The target is the heme-degrading monooxygenase HmoA from Actinomycetes: MADTQVFRVMLRMQILPGKEQEFERVWYSVADVVGENPANVGQWLSKSAEEEGVYYIMSDWADEAGFRAFERSDAHVEHRKKLHPYRSHGTMTTQHVVFDLGRERLEARR

The starting design is a 92-residue minibinder: VQRQIRRLERELEQVGEGLVAVERQRMRGDITAAQTLAALRALYAAARQVLADAKALMARKGKQPRAGRQLDFLIYSLQNAHELIKKAMREQ

Structure prediction before any mutation:
Amino acid sequence: MADTQVFRVMLRMQILPGKEQEFERVWYSVADVVGENPANVGQWLSKSAEEEGVYYIMSDWADEAGFRAFERSDAHVEHRKKLHPYRSHGTMTTQHVVFDLGRERLEARR
Amino acid sequence: VQRQIRRLERELEQVGEGLVAVERQRMRGDITAAQTLAALRALYAAARQVLADAKALMARKGKQPRAGRQLDFLIYSLQNAHELIKKAMREQ
Repeated sequence: MADTQVFRVMLRMQILPGKEQEFERVWYSVADVVGENPANVGQWLSKSAEEEGVYYIMSDWADEAGFRAFERSDAHVEHRKKLHPYRSHGTMTTQHVVFDLGRERLEARR
Repeated sequence: VQRQIRRLERELEQVGEGLVAVERQRMRGDITAAQTLAALRALYAAARQVLADAKALMARKGKQPRAGRQLDFLIYSLQNAHELIKKAMREQ
């Protein structure tokens, strides 16, 4: 498909001890701030299987320009304010998706 | 400049992991309030130094667009960590 250059943003965050469930709830409650953006393709919250309290937020965007416009927006500033009290630190990396072999039957069930 | 940014990111990680470790120890009752405060003061000083270093690098190299974006995220993260440590110190 001509639209295979999805831009992926990955945040690794250490959540403060005892705040994990509240963080999960808040993340879900404010996820539409990101999802309402027409450039957003998807978002996921994962808990590390290896490191206690570590979470990953992955978000996919139609292109980098769409992500950077969101990043500069007031919506992003307000969104991060709701999430940052739960984390002690985090890092952000960005990727261009080269191949996506996601299971289509999982997408079709959605 | 990417090497310097990666070094500062590792220093933030060390501060953040230190804060988490202190909080866990306090929650378990493994350290006293006085020991907690001493550890938090050390983390506060470290965070201030990393933030100062990040701001200095921003002043020198922040006009490069990618480095500027990376440093902006890092400085915001350091300011947040600094405030969390201050709050923890007041709660002791």

The site on HmoA spans a loop carrying Leu16 and Pro17, a strand from Ser88 to Met92 with Arg87 just before it, and a helical stretch bearing Arg80, His84 and Pro85. Binder helix 1 lies against the loop and His89, while helix 3 meets the far end of the strand and the helical stretch. All structures and effects on binding are computed predictions, not measurements. Each design is made from, and compared with, the best so far, called the parent.

The first design changes binder Arg24 to His. This helix 1 arginine rests on target Pro17 and hydrogen-bonds to the backbone of target Glu52. The design is predicted to bind much more weakly, with no reliable bound pose. Histidine may be too short to reach where arginine does.

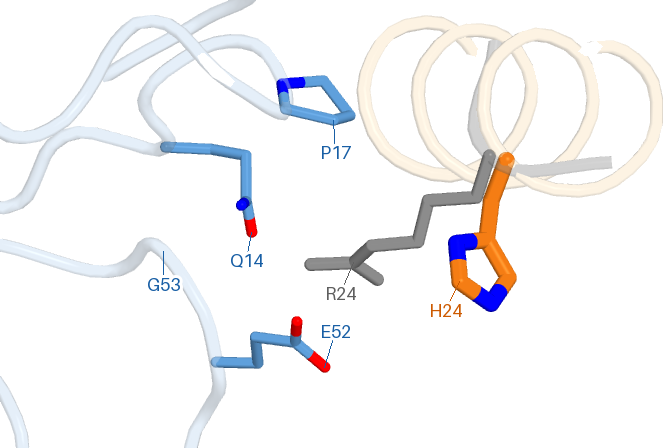
Arg24 to His is laid onto the parent's pose, with the old side chain gray, the new one orange and target residues, including Pro17 and Glu52, blue. Dashes in these pictures mark polar contacts in a single prediction; some don't hold up in repeat predictions, and the text doesn't count them.

Next, helix 1 takes Gly16 to Gln, Glu17 to Asn and Glu23 to Trp together. Gly16 grazes target Ser88 and His89, Glu17 brushes the same histidine, and Glu23 lies against target Pro17. The combination ranks far worse and cannot be placed confidently on the target. Its substitutions cannot be judged separately.

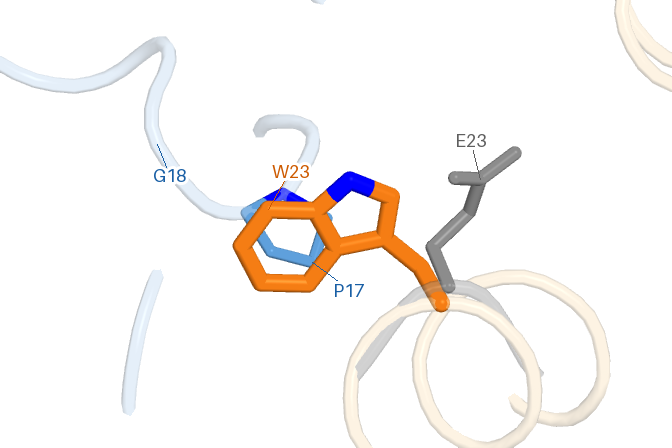
Glu23 to Trp is overlaid on the parent's pose beside target Pro17 and Gly18.

Binder Gly16 to His, alone, puts a ring where glycine skims target Ser88 and His89. This is predicted to impair binding severely. No dependable pose emerges, perhaps because the helix passes too close to the strand to fit the ring.

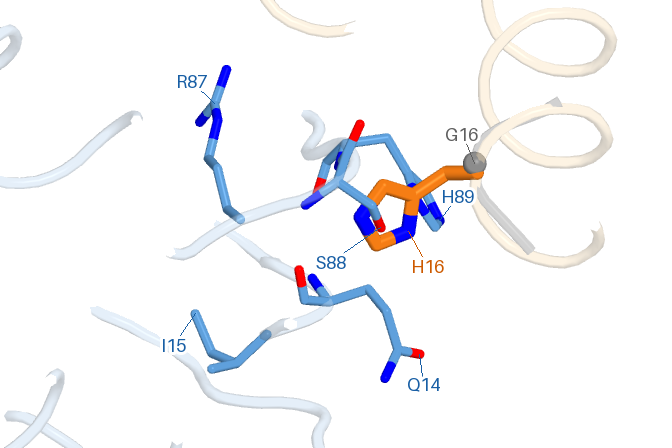
Gly16 to His is shown on the parent's pose near target Ser88 and His89.

In helix 3, Ser77 to Asn replaces a residue in faint contact with target Arg87 and Gly90. The design is predicted to bind much more tightly and becomes the parent. Asn77 hydrogen-bonds to Arg87 and to the Gly90 backbone, so its longer amide side chain probably spans a gap that serine cannot.

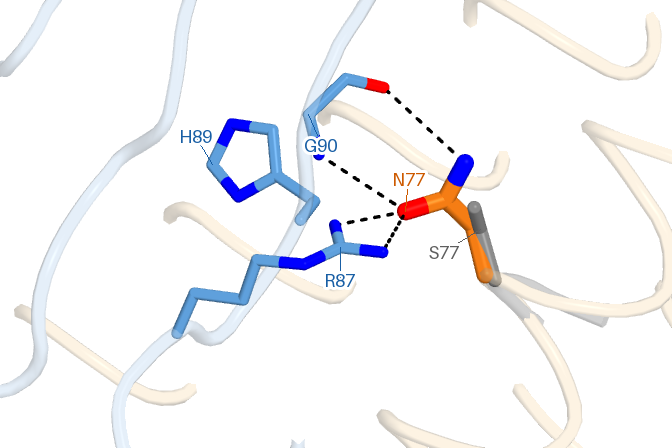
Ser77 to Asn appears with target Arg87, His89 and Gly90.

Binder Gly16 to Leu brings a hydrophobic side chain to glycine's slight contact with target Ser88 and His89. It ranks far worse, and its placement is uncertain. That both leucine and histidine fare badly suggests a problem of size more than polarity.

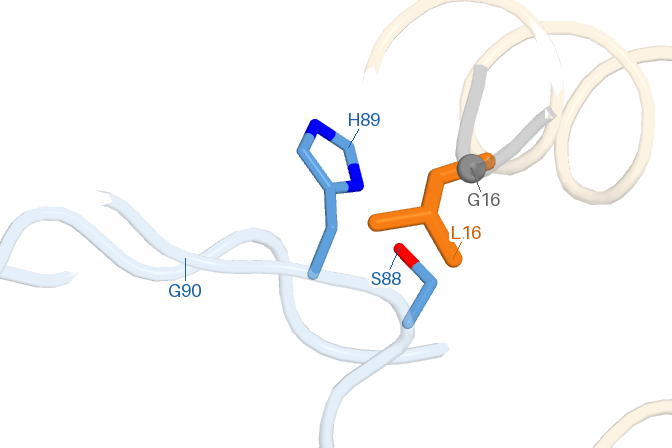
Gly16 to Leu is superposed on the parent's pose beside target Ser88, His89 and Gly90.

Phe73 to Ile changes a helix 3 ring that nestles against target Leu11, Gly90, Thr91 and Met92. The substitution is predicted to diminish binding. Ile73 makes no lasting target contact, binder Leu12 leaves target His89, and binder Asn77 loses its bond to Gly90. The shorter, branched side chain apparently cannot cover the same surface.

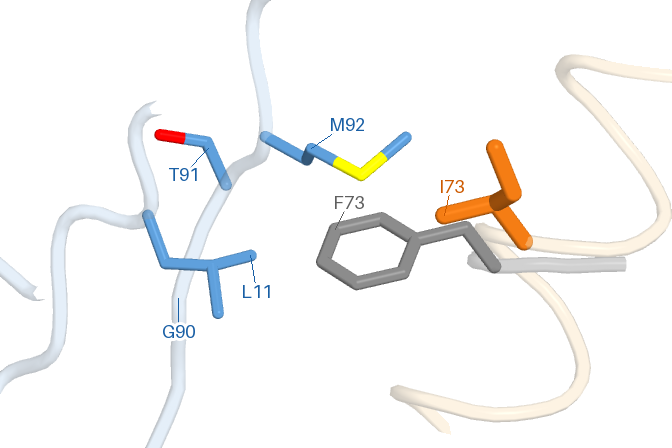
Phe73 to Ile is drawn among target Leu11, Gly90, Thr91 and Met92.

Leu12 to Tyr alters a helix 1 residue resting on target His89. This design ranks better and is the new parent. Tyr12 keeps that packing and hydrogen-bonds to the target Gly90 backbone, while binder Phe73 and Asn77 give up their Gly90 contacts. The likely advantage is a ring suited to lying against histidine, tipped with a hydroxyl that reaches the strand.

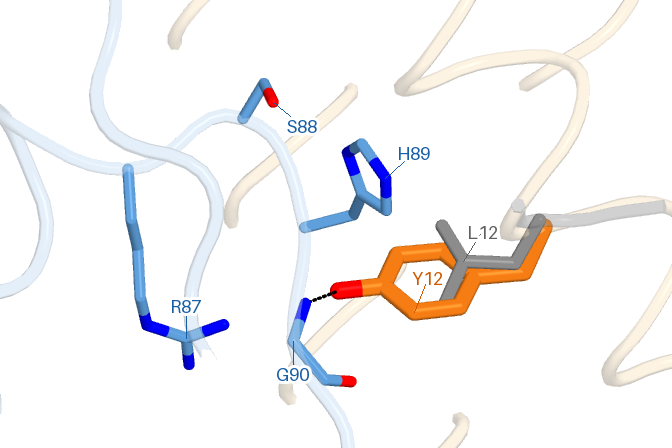
Leu12 to Tyr is shown along the target from Arg87 to Gly90.

The next design combines binder Tyr12 to Phe, Tyr76 to Ala and Leu84 to Tyr. In the parent, Tyr12 engages target His89 and Gly90, Tyr76 leans on target Arg80 and hydrogen-bonds to target His84, and Leu84 touches target Leu16 and Pro85. Predicted binding is much weaker. Phe12 keeps His89 without the Gly90 bond, Ala76 keeps Arg80 without the His84 bond, and Tyr84 trades Pro85 for target Lys19. The lost hydrogen bonds may matter, but no substitution can be singled out.

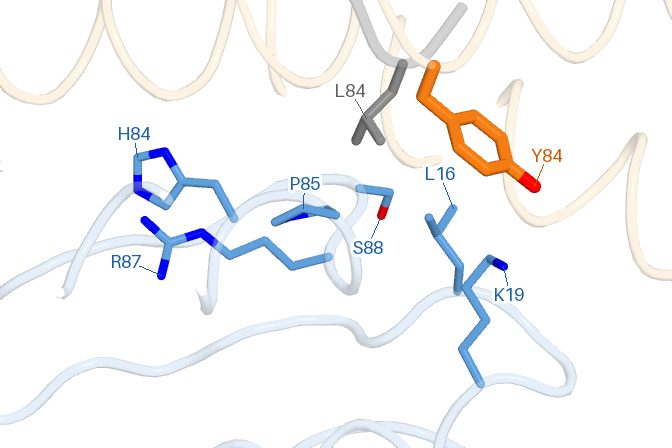
Leu84 to Tyr appears near target Leu16, Lys19 and Pro85.

Leu19 to Lys, in helix 1, replaces a side chain packed against target Leu16. The change is predicted to be very harmful. Lys19 hardly reaches that leucine, and other contacts slip, including binder Glu23 on target Pro17. A charged group is probably a poor partner for this hydrophobic spot.

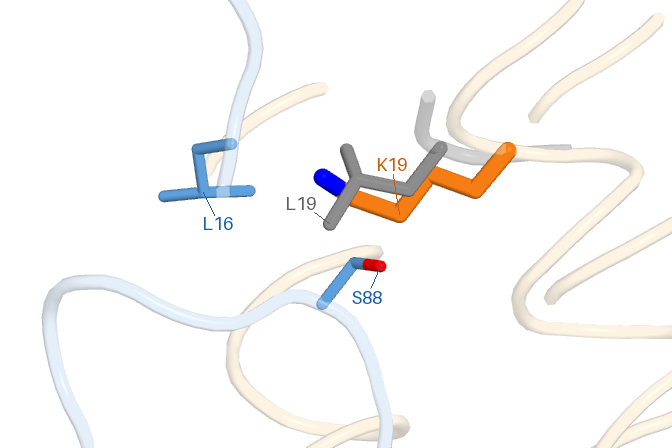
Leu19 to Lys is drawn with target Leu16 and Ser88.

Binder Glu13 to Val, Glu17 to Ile and Tyr76 to Asp come together. Glu13 sits against target His89, Glu17 only brushes it, and Tyr76 contacts target Arg80 and His84. The set is predicted to improve binding, and all three are carried forward. Asp76 loses the His84 bond but forms a salt bridge with Arg80, while Val13 and Ile17 touch His89 much as the glutamates do. The charge pair is a plausible cause, though it is not tested alone.

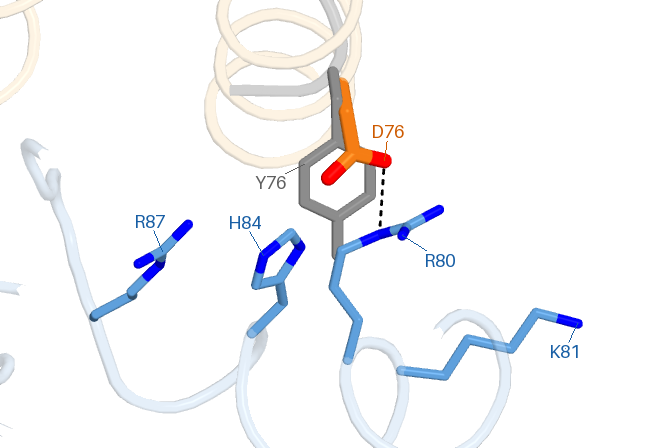
Tyr76 to Asp is shown with target Arg80, Lys81, His84 and Arg87.

Val20 to Met lengthens a helix 1 residue lying on target Gln14 and Pro17. The design ranks about the same, so the parent stays. Met20 also reaches target Ile15, Leu16 and Ser88, but binder Leu19 loses its hold on Leu16, which may cancel the gain.

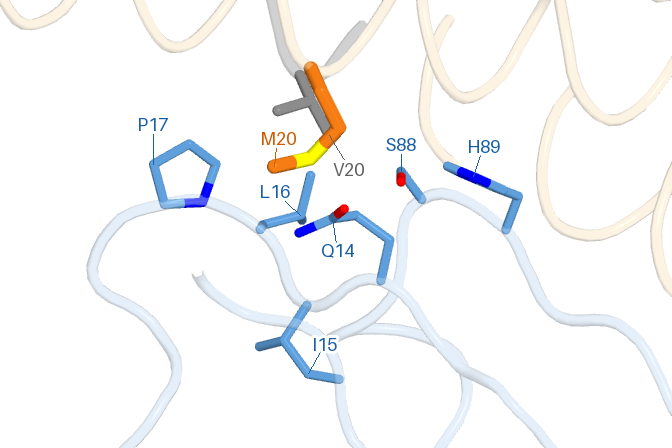
Val20 to Met appears beside target Gln14, Ile15, Leu16, Pro17 and Ser88.

Leu84 to Val shortens the helix 3 residue touching target Leu16 and Pro85. It is predicted to be harmless but brings no gain and is not kept. Val84 retains only Pro85, while binder Leu19 picks up target Ser88, possibly compensating.

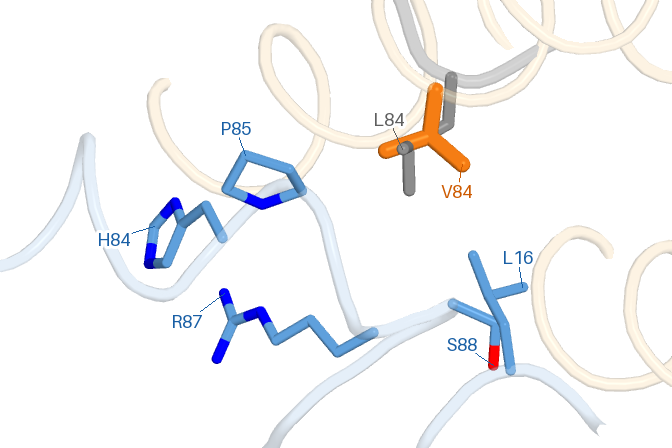
Leu84 to Val is drawn near target Leu16, His84 and Pro85.

Ile31 to Thr falls in a binder loop, at a residue with no persistent target contact. Predicted binding is essentially unchanged, and the parent stands. Threonine likewise stays clear of the target, which presumably explains the result.

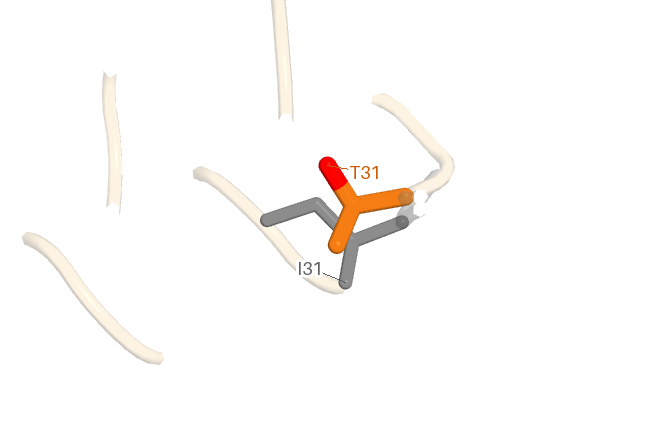
Ile31 to Thr is shown with no target residue near enough to draw.

Asn80 to Tyr replaces a helix 3 residue that rests on target His84 and hydrogen-bonds to its backbone. The design ranks about level with the parent and is not adopted. Tyr80 keeps the packing without the bond, and the backbone of binder Gly16 gains a hydrogen bond to target Ser88, perhaps offsetting the loss.

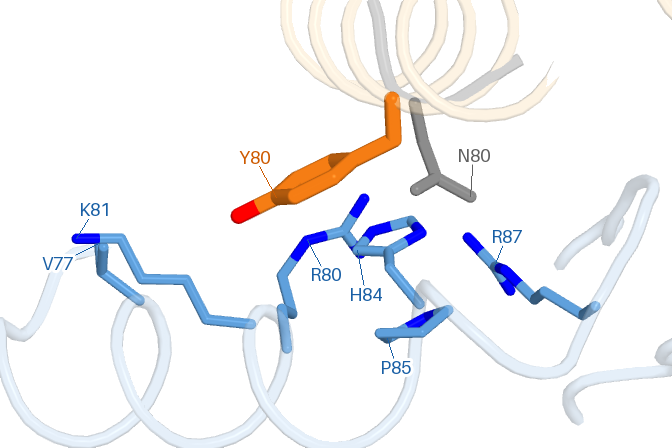
Asn80 to Tyr appears among target Arg80, His84, Pro85 and Arg87.

Binder Gly16 to Thr adds a small, branched side chain where glycine just meets target Ser88 and His89. This is predicted to diminish binding sharply. Thr16 does pack against both, but binder Arg69 parts from target Arg68. Even a modest side chain here may shift how the binder sits.

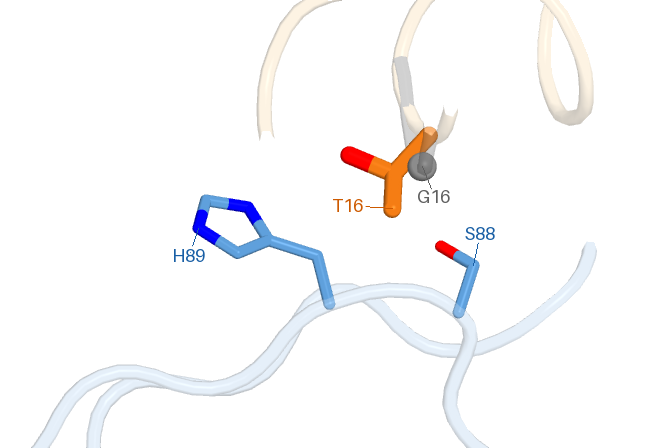
Gly16 to Thr is drawn against target Ser88 and His89.

Another design joins binder Tyr12 to Arg, Met27 to Gly and Leu84 to Ile. Tyr12 contacts target His89 and Gly90, Met27 covers target Pro17, and Leu84 meets target Leu16 and Pro85. The result ranks far worse. Arg12 only grazes its partners and Gly27 loses contact, while Ile84 preserves leucine's packing. The first two substitutions are thus the likelier causes, though the effects are entangled.

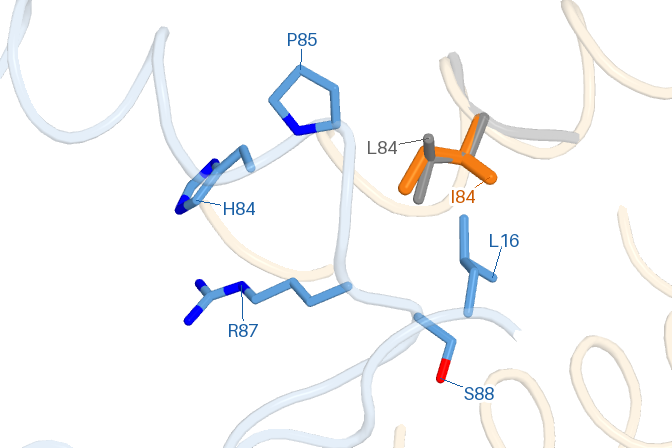
Leu84 to Ile is shown beside target Leu16, His84 and Pro85.

Binder Tyr12 to Arg, by itself, exchanges the residue that lies on target His89 and bonds to the target Gly90 backbone. The design is predicted to bind far more weakly. Arg12 still hydrogen-bonds to Gly90, but neither it nor binder Val13 packs against His89. The backbone bond therefore seems insufficient without the packing around that histidine.

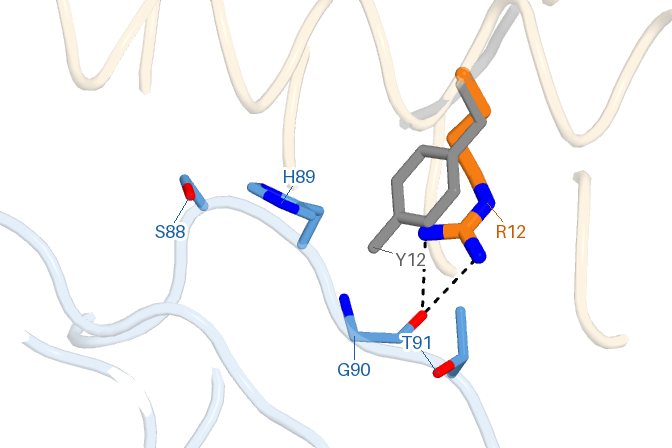
Tyr12 to Arg appears with target Ser88, His89, Gly90 and Thr91.

The best design carries Leu12 to Tyr, Glu13 to Val, Glu17 to Ile, Tyr76 to Asp and Ser77 to Asn. It ranks far better than the start and has a confidently predicted interface. Its sequence is: VQRQIRRLEREYVQVGIGLVAVERQRMRGDITAAQTLAALRALYAAARQVLADAKALMARKGKQPRAGRQLDFLIDNLQNAHELIKKAMREQ

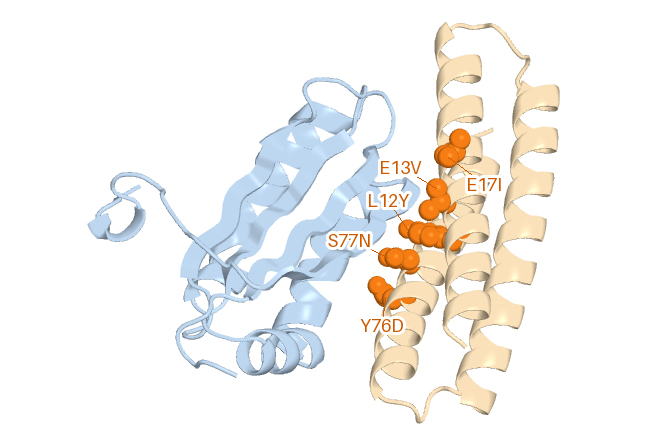
The whole final complex shows the target in pale blue and the binder in pale orange, with side chains that differ from the start as orange spheres.

Against HmoA, the predictions favor a binder that fits closely along the target from Arg87 to Met92. On the binder, that means an amide at position 77 to bond with target Arg87, an aromatic ring at 73 over target Leu11, Thr91 and Met92, and tyrosine at 12 to combine packing on target His89 with a backbone hydrogen bond. Binder position 19 does better with leucine facing target Leu16, and position 24 with arginine beside target Pro17. Binder Asp76, opposite target Arg80, is favored as a set with Val13 and Ile17. Binder positions 20, 31, 80 and 84 tolerate the single substitutions tried.

The predictions disfavor positive charge at binder positions 12 and 19, histidine at 24 and isoleucine at 73. Most consistently, they disfavor replacing binder Gly16, even with a side chain that adds contacts.